# A nanobody against a heavy metal-binding domain

The starting design was a 115-residue nanobody that sat across the β-strands of its target, a heavy metal-binding domain-containing protein from Hyphomicrobiales. All structures and binding outcomes here were computed, and none was measured in an assay.

Target sequence: MLVSSNHEIQGSRVVREIGRISAATGWGGVASASSEELRAQALRRLIAKAQDYEADAIVDVDYSVDGIKSCDLSACDLKRVIVSGVAVRLARG

Starting nanobody: EVQLVESGGGLVQAGESLRLSCAASGSTDGINSMGWYRQPPGKQREGVAAIDSEGTTAYAESVKGRFAISKANAKNTVYLQMNSLRPEDTAVYYCKVIRFTREYWGQGTQVTVSS

A model of the two together, with the target as the first chain:
Amino acid sequence: MLVSSNHEIQGSRVVREIGRISAATGWGGVASASSEELRAQALRRLIAKAQDYEADAIVDVDYSVDGIKSCDLSACDLKRVIVSGVAVRLARG
Amino acid sequence: EVQLVESGGGLVQAGESLRLSCAASGSTDGINSMGWYRQPPGKQREGVAAIDSEGTTAYAESVKGRFAISKANAKNTVYLQMNSLRPEDTAVYYCKVIRFTREYWGQGTQVTVSS
Repeated sequence: MLVSSNHEIQGSRVVREIGRISAATGWGGVASASSEELRAQALRRLIAKAQDYEADAIVDVDYSVDGIKSCDLSACDLKRVIVSGVAVRLARG
Repeated sequence: EVQLVESGGGLVQAGESLRLSCAASGSTDGINSMGWYRQPPGKQREGVAAIDSEGTTAYAESVKGRFAISKANAKNTVYLQMNSLRPEDTAVYYCKVIRFTREYWGQGTQVTVSS
């Protein structure tokens, strides 16, 4: 599965847009995972969805963070990472 | 494009309850989170409660046990039940929706709690 934050994949041509999809992590405390780990988790879930749609690639990948302070301790913030992108089919040539 | 309409604010006495509502309309596919933020007088906006597409909730510590967030999926509407209100809960309350990765905000509704 090819993944890009850009609208296109270098060396490939998009022949069909399947549609915009999204995925997210669950709510977790800051101490349970780093921001990079949460992004990776969210991306794996997005890729799984794209595979279910038989996509070749995901373009226009973008992230956001949703967060709530859950207690007075600095490590108790709850957050989740949301990712979206456009699932596409690529030409085989 | 998501449009948000908030309602339910007002003036109440300490210890009373209010229920806020926020209805999302327009392009509502791909909503990942709905939630409530508040801006107390002279302070920065702070997160109050959120609910995800699976119904999992998160709350700020200052409101746990007093506030409850819920949603009506068929209506794309989120509610905030605010019980045991205190003067420090006085703020403009804003609805926030995240669709895909974009944030959308309501205009806000005033909640004033007098002692």

Numbering runs sequentially along each chain. The binder's CDR3 lay on the strands, with Phe100 against the target's Arg20 to Ser22 and Thr101 hydrogen-bonded to its Asp62. Binder Ser33 and Lys96 both engaged the target's Asp66, while Ala50, Thr56 and Ala58 of CDR2 gathered around its Trp27. Each variant was compared with the parent, the best design up to that point.

## CDR2 around the target's Trp27

On this prediction, Ala58Asn would make binding no different. Alanine packed against the target's Trp27, and asparagine also reached Leu78, while binder Phe100 lost touch with the target's Ser84. A polar amide probably had little to offer these nonpolar neighbours.

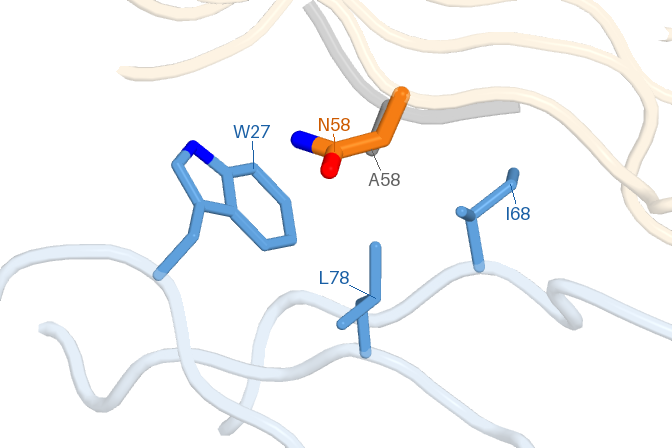
Ala58Asn near the target's Trp27, Ile68 and Leu78, with the old side chain gray, the new one orange and target residues blue. Each close-up shows one of several predicted models, with close polar atoms joined by dashes; a bond that most other predictions lack is treated as absent in the text.

The predicted outcome for Thr56Pro was a wash. Threonine had rested on the target's Trp27, which proline only grazed. A salt bridge appeared between binder Asp52 and target Arg80, without net benefit.

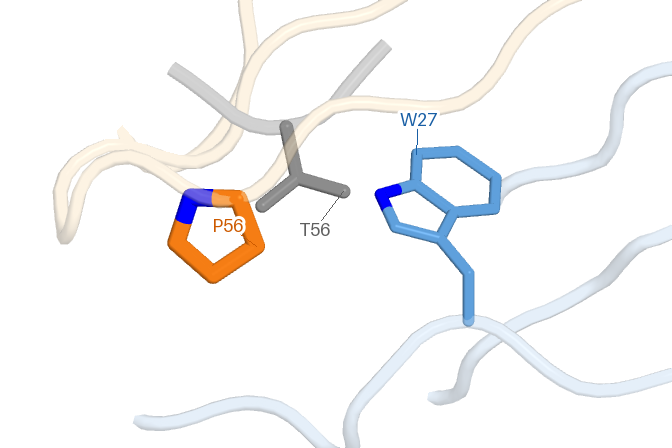
Thr56Pro beside the target's Trp27.

After Thr56Val, the modelled interface was plausibly as stable as before. Valine, with a methyl in place of the hydroxyl, also loosened the contact with Trp27, so that contact seemed to matter little. The starting design remained the parent.

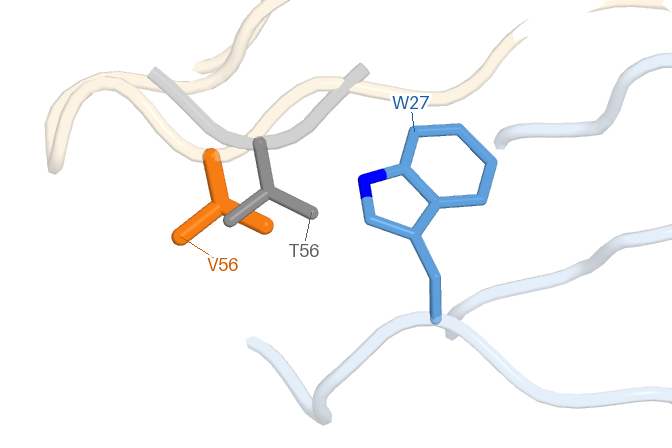
Thr56Val beside the target's Trp27.

## CDR1 at the target's Asp66

Ser33Lys made predicted binding far weaker. Serine had hydrogen-bonded to the target's Asp66, and with lysine the binder could not be placed reliably. The charge might have suited an aspartate, but the long side chain probably lacked room.

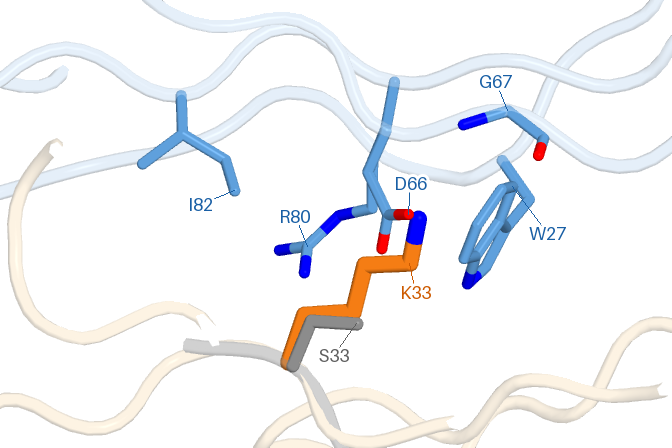
Ser33Lys laid onto the parent's pose, with the target's Trp27, Asp66, Arg80 and Ile82.

Against the parent, Ser33Tyr was predicted to give a much poorer binder. Again no dependable pose emerged. Tyrosine retains a hydroxyl but carries it at the far end of a ring, so both variants suggested that the bond to Asp66 needed a short side chain. Ser33 stayed.

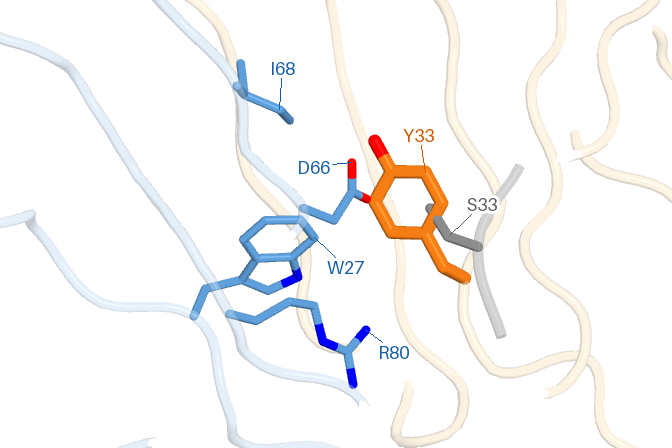
Ser33Tyr with the target's Trp27, Asp66, Ile68 and Arg80.

## CDR2 and CDR3 across the sheet

On this prediction, Ala50Val would strengthen binding. Both residues packed on the target's Trp27 and Ile68, and valine's extra methyls probably filled that hydrophobic space better. Elsewhere, binder Thr101 gained a backbone hydrogen bond to the target's Ser64, and Phe100 slipped off Ser84. This variant became the parent.

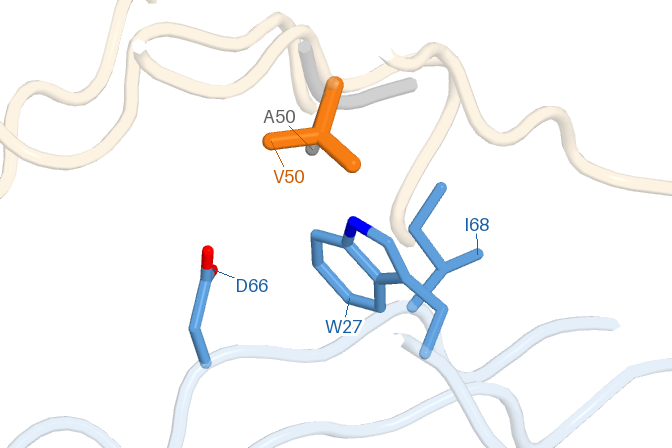
Ala50Val with the target's Trp27, Asp66 and Ile68.

The computed outcome for Phe100Trp was a gain. In this parent, phenylalanine covered the target's Arg20 and Ile21, whereas tryptophan extended to Ser22 and Ser84 too. The broader ring plausibly buried more of the strand surface. Binder Asp52 also settled against target Arg80, and Thr101 against Asp62. Trp100 was carried forward with Val50.

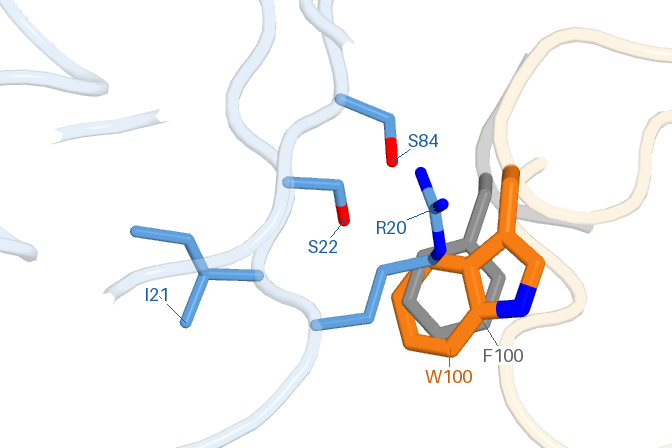
Phe100Trp with the target's Arg20, Ile21, Ser22 and Ser84.

After Ile98Thr, the modelled interface was plausibly less stable. Isoleucine had packed on the target's Asp66 and Ile82, but threonine merely brushed these and Ser64. The smaller, more polar side chain likely left that surface underpacked. Binder Asp52 left target Arg80, and a new contact between binder Glu61 and target Ser70 did not compensate. Ile98 stayed.

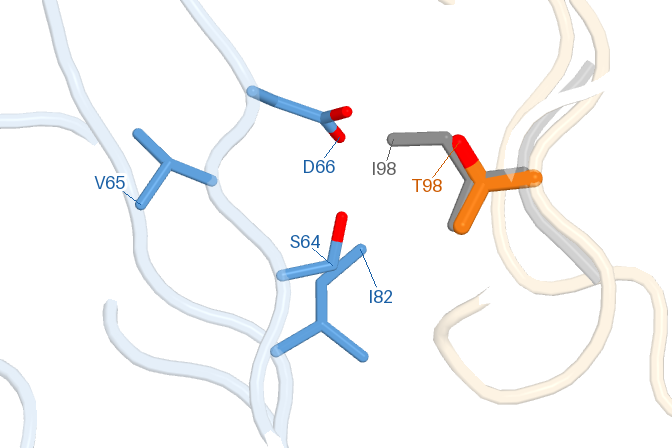
Ile98Thr with the target's Ser64, Val65, Asp66 and Ile82.

Lys96Gly weakened predicted binding. The lysine, originally in a salt bridge with the target's Asp66, was by now hardly in contact with it, and glycine made no lasting contact. Binder Tyr37 also lost its hydrogen bond to the backbone of target Gly67. Lysine may have supplied a useful nearby charge or supported the binder's local structure, and it was retained.

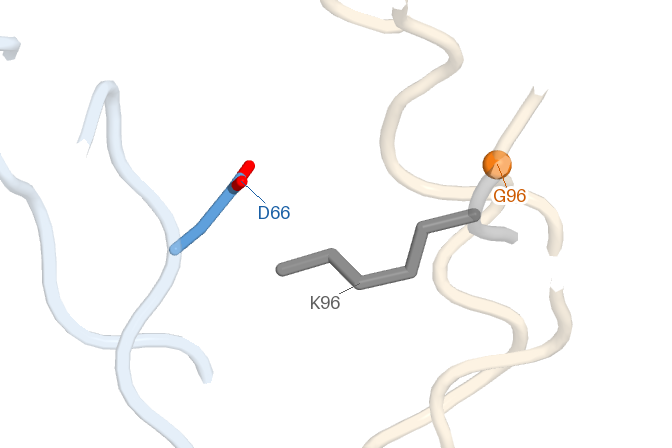
Lys96Gly near the target's Asp66.

Trp100Tyr was predicted to leave a poorer binder than the parent. Tyrosine kept the target's Arg20, Ile21 and Ser22 but missed Ser84, and binder Thr101 lost its packing on Asp62. As with phenylalanine, a single ring seemed to cover this surface less well, so Trp100 stayed.

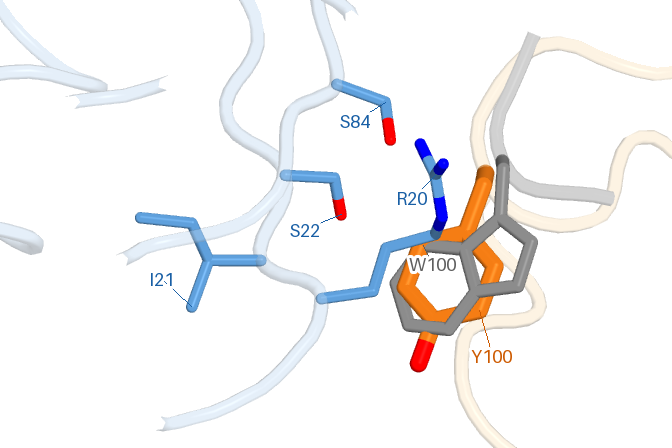
Trp100Tyr with the target's Arg20, Ile21, Ser22 and Ser84.

## The target's Trp27 patch and Asp62 strand

On this prediction, Ala58Phe would leave binding about the same. Like asparagine, phenylalanine added the target's Leu78 to alanine's contact with Trp27. Packing was lost between binder Asp52 and target Arg80, and between binder Thr101 and target Asp62, perhaps cancelling any benefit. The parent was unchanged.

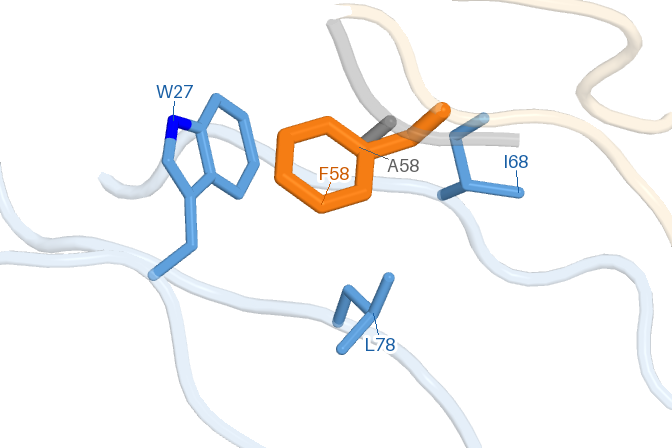
Ala58Phe with the target's Trp27, Ile68 and Leu78.

The predicted outcome for Val50Gln was a large loss. Glutamine packed on the target's Trp27, as valine had, and even added a hydrogen bond to Asp66, so the contacts alone did not explain it. Burying a longer, polar side chain probably cost more than that bond returned. Val50 stayed.

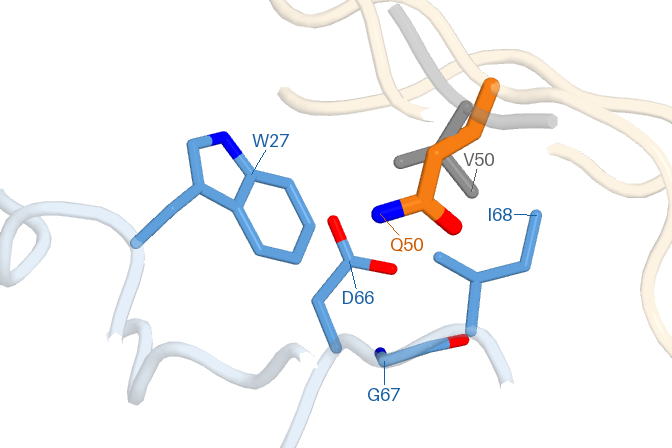
Val50Gln with the target's Trp27, Asp66, Gly67 and Ile68.

After Ala58Ile, the modelled interface was plausibly more stable. Where alanine touched only the target's Trp27, isoleucine also met Gly67, Ile68 and Leu78. Asparagine and phenylalanine had reached Leu78 to no advantage, so the gain likely came from the branched chain fitting in against Gly67 and Ile68. This variant became the parent.

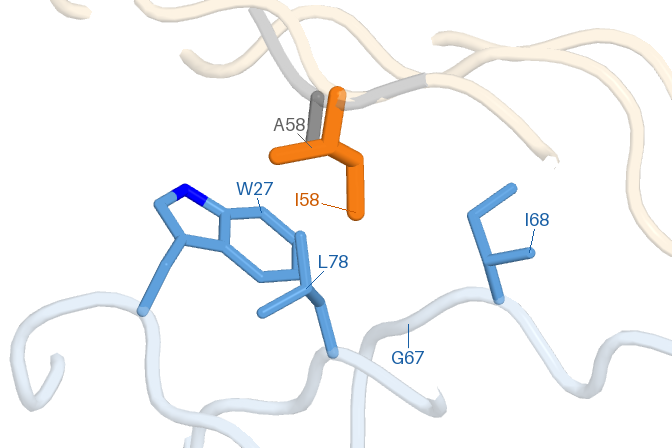
Ala58Ile with the target's Trp27, Gly67, Ile68 and Leu78.

Thr101Lys made predicted binding far weaker and was discarded. Threonine had hydrogen-bonded to the target's Asp62 while nestling among Tyr63, Ser64 and the stretch from Ile82 to Ser84. With lysine, no trustworthy pose was found. The site was probably too tight for it, despite the neighbouring negative charge.

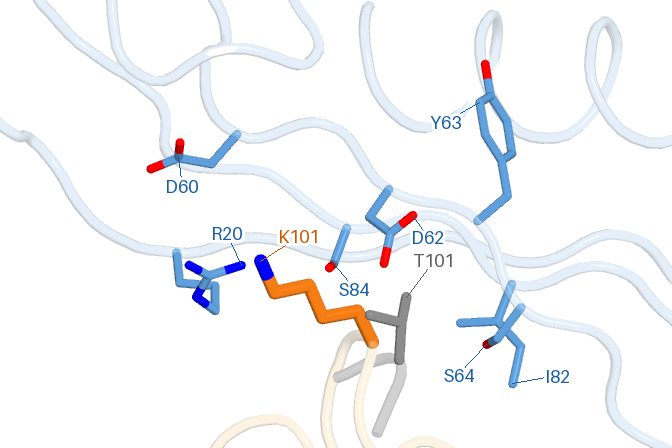
Thr101Lys with the target's Asp62, Tyr63, Ser64, Ile82 and Ser84.

Against the parent, Ile58Tyr was predicted to give a much poorer binder. Tyrosine kept the target's Trp27 and Leu78 but gave up Gly67 and Ile68. Binder Asp52 lost its packing and salt bridge with target Arg80, and Thr56 came off Trp27, suggesting that the ring disturbed how CDR2 sat. Ile58 stayed.

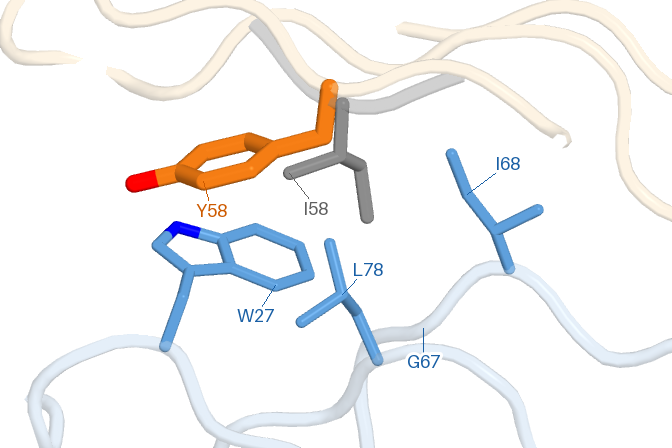
Ile58Tyr with the target's Trp27, Gly67, Ile68 and Leu78.

On this prediction, Ile58Trp would make binding much weaker. Tryptophan likewise held Trp27 and Leu78 but lacked isoleucine's contacts with Gly67 and Ile68, and binder Asp52 again parted from target Arg80. None of the aromatic rings tried here reproduced isoleucine's fit, which pointed to shape mattering more than bulk.

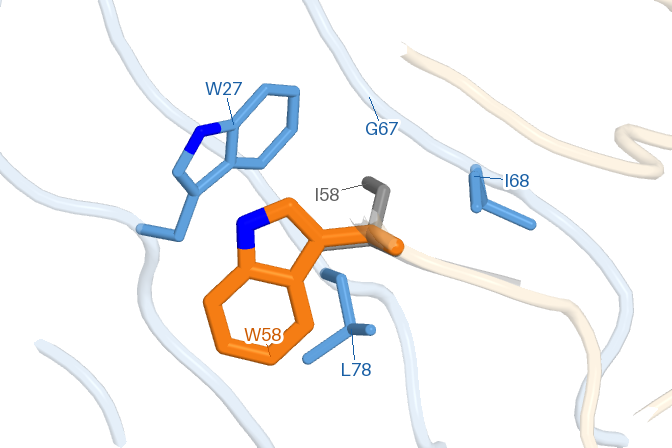
Ile58Trp with the target's Trp27, Gly67, Ile68 and Leu78.

## What the target wants from a binder

The best design combined Ala50Val, Phe100Trp and Ala58Ile. It was predicted to bind far better than the start, with a confidently modelled interface.

Final nanobody: EVQLVESGGGLVQAGESLRLSCAASGSTDGINSMGWYRQPPGKQREGVAVIDSEGTTIYAESVKGRFAISKANAKNTVYLQMNSLRPEDTAVYYCKVIRWTREYWGQGTQVTVSS

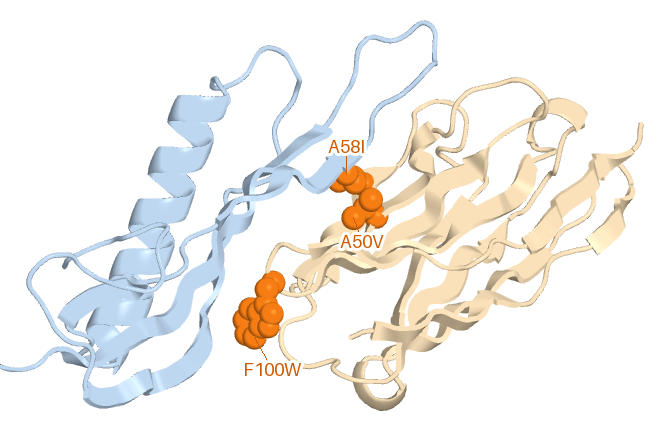
The whole final complex, with the target pale blue, the binder pale orange and the side chains that differ from the start as orange spheres.

The predictions favored branched aliphatic side chains on the target's hydrophobic surfaces: binder Val50 and Ile58 around Trp27 and Ile68, and Ile98 on Ile82. They preferred tryptophan at binder position 100, spread over the target's Arg20 to Ser22. Small hydroxyl side chains suited binder positions 33 and 101, where they bonded to the target's Asp66 and Asp62. Lys96 was worth keeping despite its faint contact, while position 56 tolerated both replacements.

The predictions argued against long or bulky residues at 33 and 101, even with a complementary charge, and against glutamine at 50, threonine at 98 and aromatic rings in place of Ile58. Throughout, a snug fit appeared to count for more than an added charge or hydrogen bond.